A tryptophan with an aspartate for its neighbour marks the binding site on the target, a HEPN domain-containing protein. The site also takes in a second tryptophan, a loop rich in aromatic rings, and a helical stretch of polar side chains. The binder is a helical minibinder of 94 residues.

Target sequence: MIKIEIAEHINQYEYNEKVIEWCQSSEFPYYDWVIIITFYSALHKIDCCLHQIGLTDRDITSFRNEAKYGHQARNYEVMLNFKEIKQDYITLYTECRKLRYDQYKLNDISKEDLESFINIWYNKIKPFSLSKRSNSSKEIKRRRYKRKI

Starting binder: GRRSVEEALRAAIRAYREGRLDLRAVFRLLEDFSVEEALEVLRRALERRRARVAGDEAGRERQREFEEIYRFLRRSEGVPKQAVVDIIRFVAAD

Computed backbone of the complex, before any changes:
């Protein structure tokens, strides 16, 4: 189940990265959509990291069986488990939400705003997510050894 | 036919939005479409959304942006199918 969920998130991440690459090469001018696609690229990689520490899709989207669901639940799991990038991830989420759900004027996104947003993903969150794959594997192995020796 | 495939794609996207269909099923469906077929699905989704949001100014403003994006995709080269599907997902979800 978790391995299948990881594979599905990786596939979606790879598709999103191809779209981002096309947006850059085609000079796609709707920067709000590039920001939205970039946020979801980050979300899928972060879900992989959460899976590697043992959380299922259900665990991620229903914070500890409390009254937090969907993105809100994921945000709390990120804040709890990934303190190094928690502020960066919440920034990406907040900016994406303004564009998607808050009646934000779509013409107001400058190229500089887009680049600032993308740099958080590529310079902070993506490098963090790549380093966590190795650490999560070590943590899972140590948990198994503790339980059964 | 073509209409049947279009209906299947929209149903899969709607079910995915509602949490009933895993992402892998959506990706297998994407392999069955050309980018031109996906663009036609997007055009029809935009027509339906236009009718749905006719009485809502915020919905009409977003509709104009979706239609501008559609025209850009139509005249662009090398459009990845996923870019079209992403817009379809947002058009169908809104």
């Amino acid at each position: 189940m978790i391995k299948i969920e990881i594979a599905e998130h990786i596939n979606q991440y790879e598709y999103n990265e191809k779209v981002i690459e096309w947006c850059q090469s085609s000079e796609f001018p709707y920067y709000d959509w590039v920001i939205i696609i970039t946020f979801y690229s980050a979300l899928h990689k972060i879900d992989c990291c959460l899976h590697q520490i043992g959380l299922t899709d259900r665990d991620i989207t229903s914070f500890r069986n409390e009254a937090k669901y969907g993105h809100q639940a994921r945000n709390y799991e990120v804040m709890l488990n990934f303190k190094e990038i928690k502020q960066d991830y919440i920034t990406l989420y907040t900016e994406c939400r303004k564009l998607r759900y808050d009646q934000y004027k779509l013409n107001d996104i400058s190229k500089e705003d887009l680049e600032s947003f993308i740099n958080i993903w590529y310079n902070k969150i993506k490098p963090f997510s790549l380093s966590k794959r190795s650490n999560s594997s070590k943590e899972i192995k140590r948990r198994r050894y503790k339980r059964k020796i | 036919g073509r209409r049947s495939v279009e209906e299947a794609l929209r149903a899969a996207i709607r079910a995915y939005r509602e949490g009933r269909l895993d992402l892998r099923a959506v990706f297998r469906l994407l392999e069955d479409f050309s980018v031109e077929e996906a663009l036609e699905v997007l055009r029809r989704a935009l027509e339906r959304r236009r009718a749905r949001v006719a009485g809502d100014e915020a919905g009409r403003e977003r509709q104009r942006e979706f239609e501008e994006i559609y025209r850009f995709l139509r005249r662009s080269e090398g459009v990845p199918k996923q870019a079209v599907v992403d817009i379809i997902r947002f058009v169908a979800a809104d």

All structures and binding effects here are inferred by computation, not observed in experiments. Each mutant is made from, and compared with, the best design so far, called the reference.

The first mutant is F27L/L73W. In the starting binder, Phe27 on helix 2 rests against target Asn11, Gln12 and Tyr15, while Leu73 on helix 4 touches target Trp22. The complex bearing F27L/L73W is likely far looser than the reference. No reliable pose emerges, so the new contacts are unknown. A lost ring at 27 or crowding at 73 could be responsible.

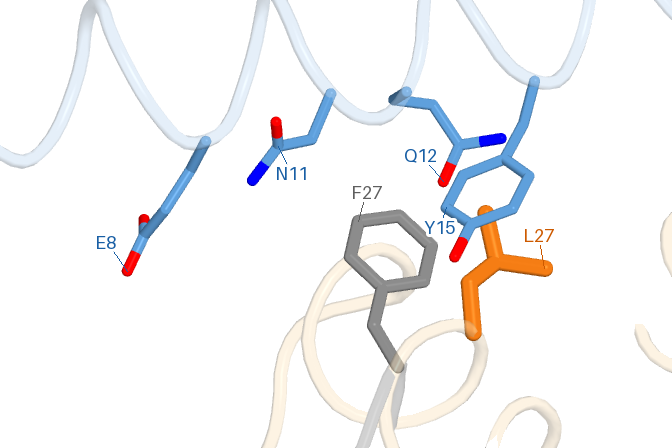
F27L, laid onto the earlier pose beside target Glu8, Asn11, Gln12 and Tyr15, with the old side chain gray, the new one orange and target residues blue. In every panel, a dashed line is a polar contact in that particular model; the text goes by what most predictions agree on, which may be fewer bonds.

F27Y/E77D/F90V alters Phe27 again, along with Glu77, whose backbone hydrogen-bonds to target Trp22, and Phe90, which meets target Trp33, Ile36 and Arg100. This interface is predicted to bind far worse. Again the binder cannot be placed with confidence. Valine may leave a hydrophobic gap at 90, but the three mutations cannot be separated.

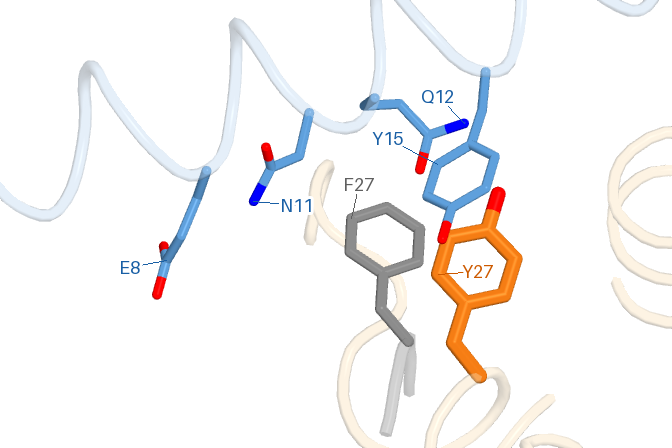
F27Y, laid onto the earlier pose, with target Glu8, Asn11, Gln12 and Tyr15.

R24Q/R89Q replaces two binder arginines: Arg24 on helix 2 grazes target Ile4 and Glu8, and Arg89 on helix 5 hydrogen-bonds to target Gln12. Binding is predicted to deteriorate. Gln24 lies against target Glu8, while Gln89 finds no lasting partner, perhaps because it is too short to reach one.

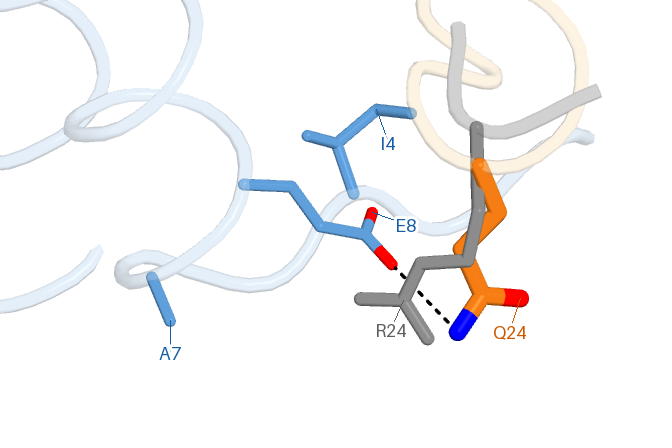
R24Q, with target Ile4, Ala7 and Glu8.

D86N changes an aspartate on helix 5 that only brushes target Asn16, Val19 and Ile37. Carrying D86N, the modelled complex appears more stable, and this mutant becomes the reference. Asn86 hydrogen-bonds to Asn16 and packs against Ile37. A neutral amide can donate a hydrogen bond and is cheaper to bury than a carboxylate, which probably suits this partly hydrophobic spot. Elsewhere, binder Arg24 gains a salt bridge to target Asp57, and binder Arg62 a hydrogen bond to the backbone of target Arg100.

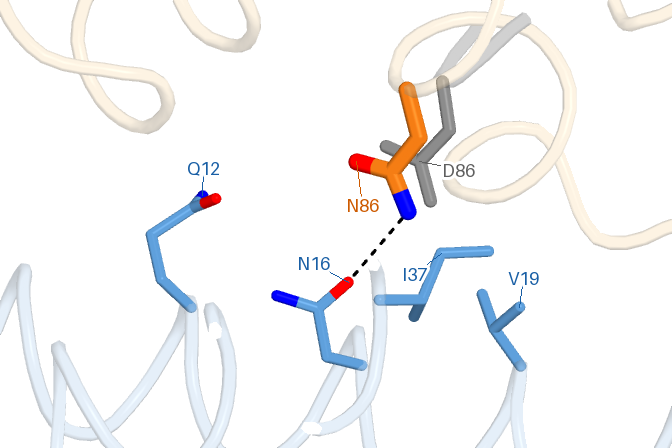
D86N, with target Gln12, Asn16, Val19 and Ile37.

E65Q/F66W alters neighbours on helix 4. Glu65 hydrogen-bonds to target Trp33 but sits near the like charge of target Asp32, and Phe66 leans on Trp33. The mutant is expected to lose much affinity. Gln65 touches only target Leu106, and although Trp66 stays against Trp33, binder Arg62 loses its hold on that ring and on the backbone of target Leu99. The bulkier indole may displace its neighbours, though either mutation could be at fault.

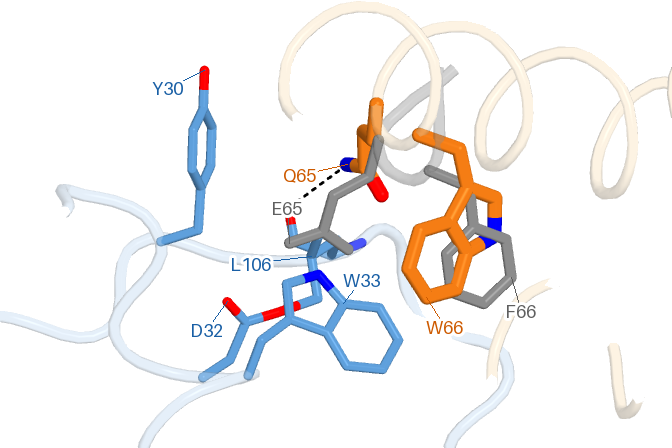
E65Q/F66W, with target Tyr30, Asp32, Trp33 and Leu106.

R24I/F72Y/G78D spans the interface. Arg24 now forms salt bridges with target Glu8 and Asp57, hydrogen-bonds to His9 and touches Gln12. Phe72 nestles among target Trp22, Phe28, Pro29 and Tyr30, and the backbone of loop residue Gly78 bonds to Trp22. As a result of these mutations, predicted affinity decreases sharply. Ile24 keeps only Glu8, while Asp78 preserves the backbone bond. Tyr72 bonds to the backbone of target Ser26 and leaves Trp22, which suggests that satisfying the hydroxyl shifts the ring.

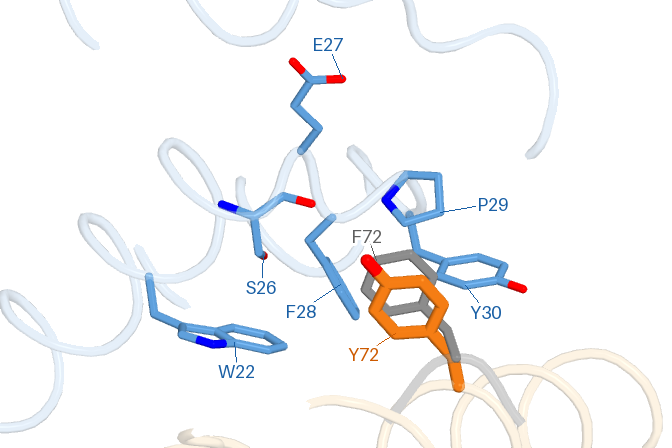
F72Y, with target Trp22, Ser26, Glu27, Phe28, Pro29 and Tyr30.

R24I/G78D replaces the same salt-bridging arginine and loop glycine but leaves Phe72 alone. The modelled complex is likely looser than the reference. Ile24 touches target Glu8 and His9, and Asp78 retains the bond to Trp22, but binder Phe27 parts from target Tyr15 and binder Arg62 loses its bond to Leu99. The milder loss suggests that Tyr72 added to the previous one; the remainder cannot be assigned to either mutation alone.

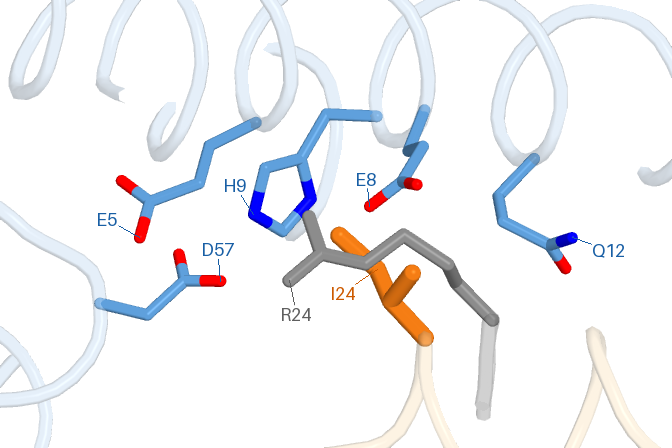
R24I, with target Glu5, Glu8, His9, Gln12 and Asp57.

R24I/E65Q/V84I removes the salt bridges of Arg24, neutralizes Glu65 beside target Asp32 and Trp33, and enlarges Val84, a helix 5 residue with no stable target contact. The interface is computed to bind worse. Gln65 hydrogen-bonds to target Asp32, Trp33 and Asn107, but neither isoleucine engages the target steadily. The gains around 65 apparently fail to offset the changes elsewhere.

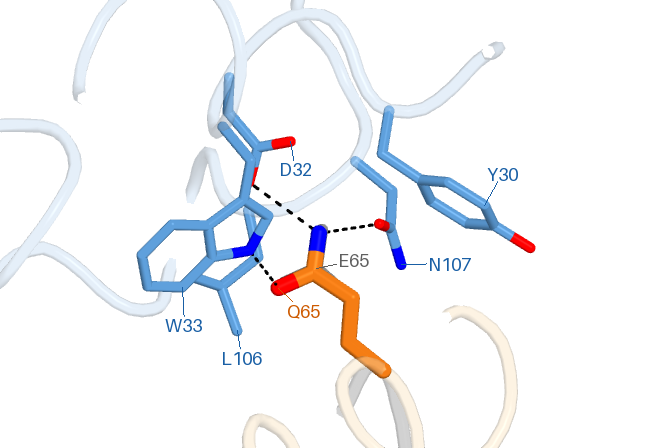
E65Q, with target Tyr30, Asp32, Trp33, Leu106 and Asn107.

R24I/E65Q keeps Val84 and changes only the arginine facing target Glu8 and the glutamate facing target Asp32. Predicted binding improves, and both mutations join D86N in the reference. Ile24 now fits against target Ile4, Glu8, Gln12 and His44, while Gln65 hydrogen-bonds to Asp32 and Trp33. Hydrophobic packing at 24 and relief of charge repulsion at 65 plausibly both help. Since only V84I distinguishes the previous mutant from this one, that mutation appears harmful, perhaps by disturbing the binder's own packing.

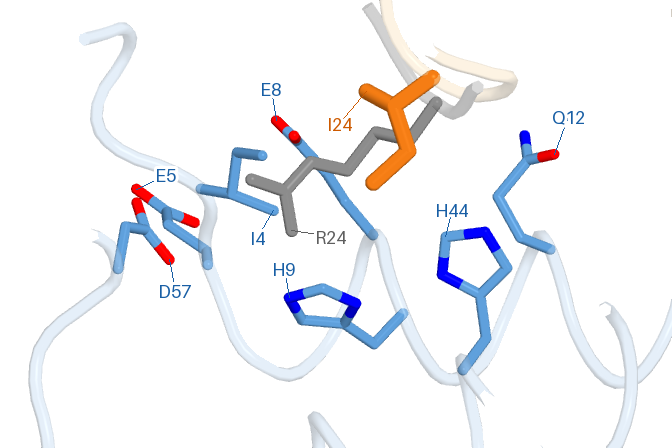
R24I, with target Ile4, Glu5, Glu8, His9, Gln12, His44 and Asp57.

F66W, on its own, enlarges the binder phenylalanine that rests on target Trp33. Carrying it, the complex appears far less stable in the prediction. Trp66 gains no new partner, and distant Ile24 slips from target Ile4, Gln12 and His44 toward His9. Binder Asp22 also comes near the like charge of target Asp57. The larger ring may act as a wedge that tilts the whole binder.

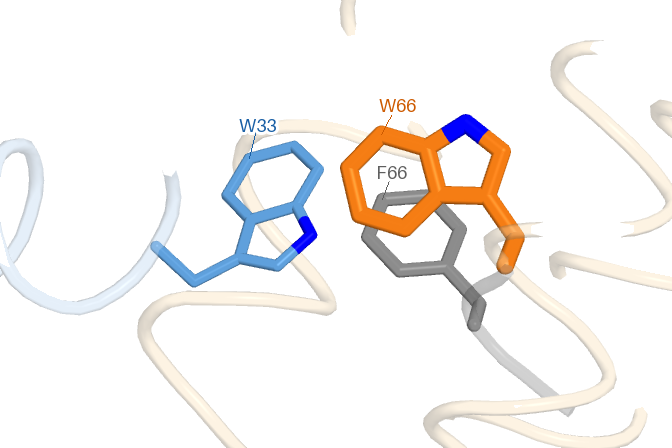
F66W, with target Trp33.

Q65F/Q82H/F90V changes three well-connected residues. Gln65 bonds to target Asp32 and Trp33, Gln82 bonds to target Gln12 and Asn16, and Phe90 covers target Trp33, Ile36, Tyr40 and Arg100. This mutant is expected to lose a great deal of affinity. Phe65 lies against target Tyr30, Asp32, Leu106 and Asn107 without hydrogen bonds, His82 keeps the bond to Gln12 but loses Asn16, and Val90 reaches only Trp33. Each mutation gives something up, so any could contribute.

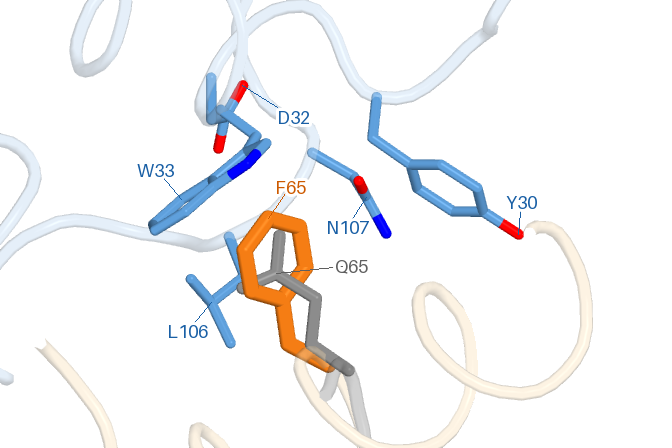
Q65F, with target Tyr30, Asp32, Trp33, Leu106 and Asn107.

R28V/V79L replaces binder Arg28, salt-bridged from helix 2 to target Glu8, and loop residue Val79, which touches target Trp22. As a result, computed affinity falls steeply. Leu79 still meets Trp22, but Val28 makes no lasting contact, and binder Gln82 loses target Asn16. The missing salt bridge is a likely cause, though the larger leucine may share the blame.

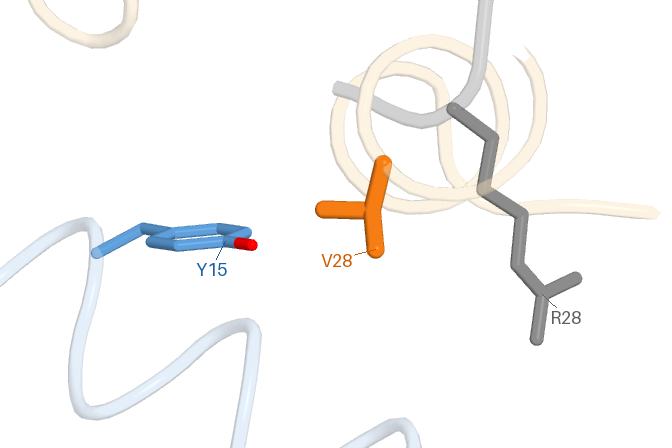
R28V, with the old binder laid onto the new pose and target Tyr15 drawn.

Q65H/I87L exchanges the glutamine bonded to target Asp32 and Trp33, and a helix 5 isoleucine that also touches Trp33. The modelled complex is likely no different in tightness, and the reference is retained. His65 keeps a hydrogen bond to Asp32 and Leu87 stays on Trp33, although binder Phe66 loses that ring. Both replacements seem to preserve enough of the original chemistry.

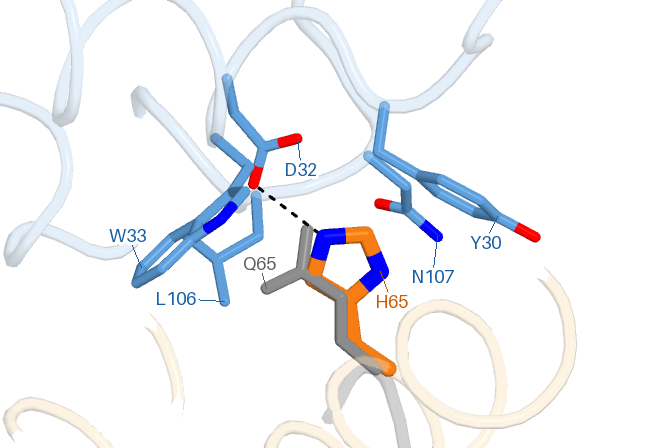
Q65H, with target Tyr30, Asp32, Trp33, Leu106 and Asn107.

F72Y alone adds a hydroxyl to the ring seated among target Trp22, Phe28, Pro29 and Tyr30. The interface is predicted to bind far worse. Tyr72 again trades Trp22 for a hydrogen bond to the backbone of target Ser26, and binder Ile24 loses target Ile4, Gln12 and His44. The new bond seems to cost more in displaced packing than it returns.

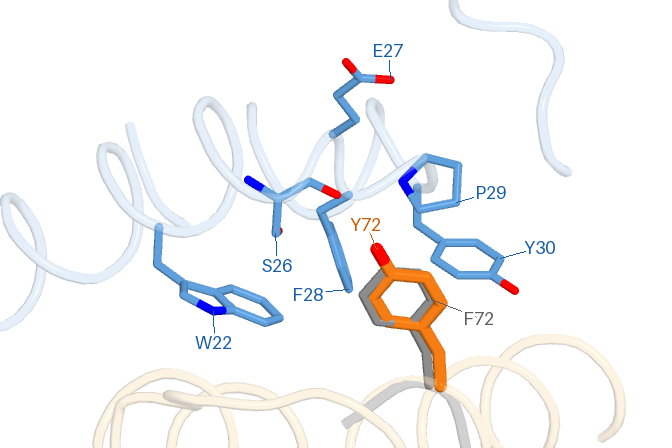
F72Y, with target Trp22, Ser26, Glu27, Phe28, Pro29 and Tyr30.

F27S/R60E/R89F involves three helices. In the reference, Phe27 touches only target Tyr15, Arg60 has no regular target partner, and Arg89 sits near the like charge of target Arg100. Binding probably improves, according to the prediction, and all three mutations enter the reference. Ser27 hydrogen-bonds to target Gln12, Phe89 settles against target Tyr40, and neighbouring Phe90 gains target Ile37. Exchanging repulsion for aromatic packing is an attractive explanation, but no mutation here is tested alone. Glu60 stays clear of the target, so contacts reveal no role for it.

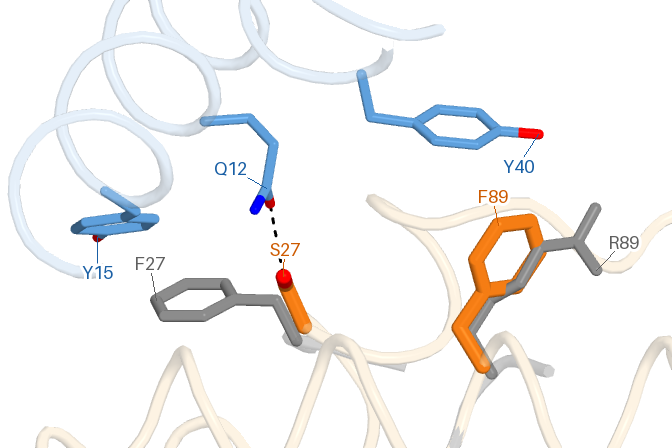
F27S/R89F, with target Gln12, Tyr15 and Tyr40.

R28Y/E61D/E68N replaces Arg28, which now bonds to the backbone of target Lys3 as well as pairing with Glu8. On helix 4, Glu61 has no settled contact and Glu68 touches target Tyr30. Carrying these mutations, the modelled complex appears far less stable. Tyr28 merely skims target Ile2, Asp61 grazes target Leu106, and Asn68 remains on Tyr30. Loss of the arginine's polar interactions is the most evident candidate.

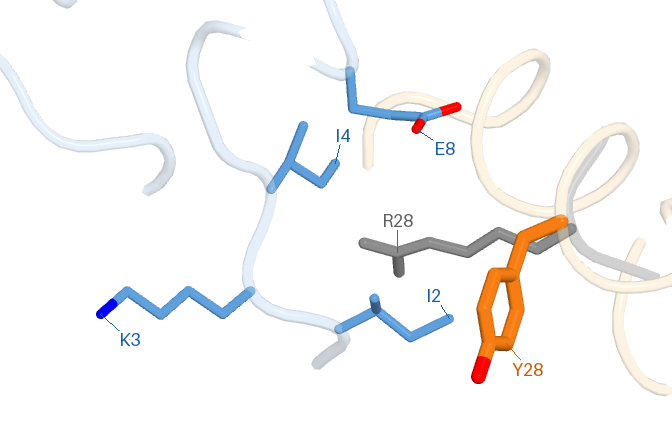
R28Y, with target Ile2, Lys3, Ile4 and Glu8.

R28F/E68L puts hydrophobic side chains in place of the arginine held by target Lys3 and Glu8 and the glutamate on target Tyr30. The mutant is expected to lose affinity. Leu68 keeps Tyr30, but the binder's new Phe28 finds no steady partner; binder Phe72 also loses Tyr30, and Phe89 loses target Tyr40. Every replacement of Arg28 accompanies a predicted loss, which points to its salt bridge, although none is made in isolation.

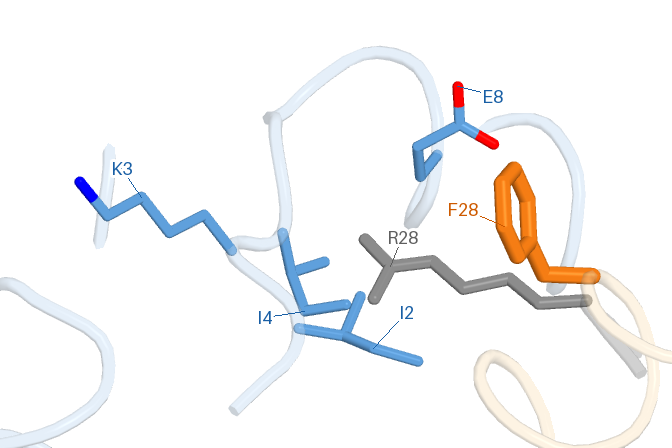
R28F, with target Ile2, Lys3, Ile4 and Glu8.

The best design overall therefore carries R24I/F27S/R60E/E65Q/D86N/R89F. It has a confidently modelled interface and is predicted to bind far better than the starting binder.

Final binder: GRRSVEEALRAAIRAYREGRLDLIAVSRLLEDFSVEEALEVLRRALERRRARVAGDEAGEERQRQFEEIYRFLRRSEGVPKQAVVNIIFFVAAD

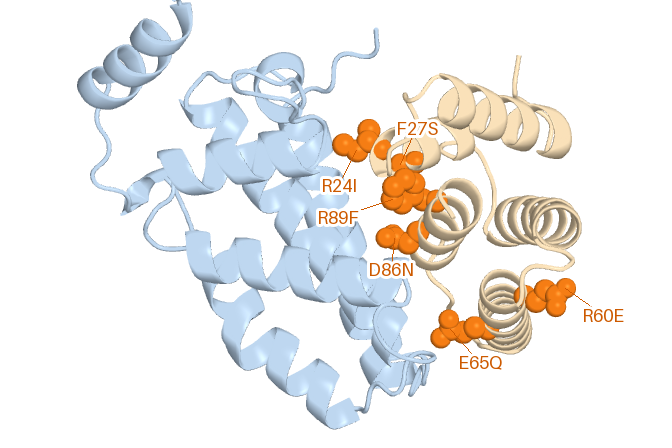
The whole final complex, with the target pale blue, the binder pale orange and side chains that differ from the start as orange spheres.

Against this target, the predictions favor a close hydrophobic fit around both tryptophans. Binder Phe72, Leu73 and the loop from Ser76 to Pro80 surround target Trp22, while Phe66, Ile69 and Phe90 cover target Trp33. Beside this core they favor neutral hydrogen-bonding groups: asparagine at 86 facing target Asn16, the only gain traced to a single mutation, and glutamine, or possibly histidine, at 65 facing target Asp32. On helix 2, the favored combination is isoleucine at 24 against target Ile4 and His44, serine at 27 bonded to target Gln12, and arginine at 28 paired with target Glu8. On helix 5, it includes phenylalanine at 89 against target Tyr40.

The predictions argue most clearly against tryptophan at 66, tyrosine at 72 and isoleucine at 84. Less directly, they disfavor shrinking Phe90, removing Arg28, and placing like charges beside target Asp32 or Arg100.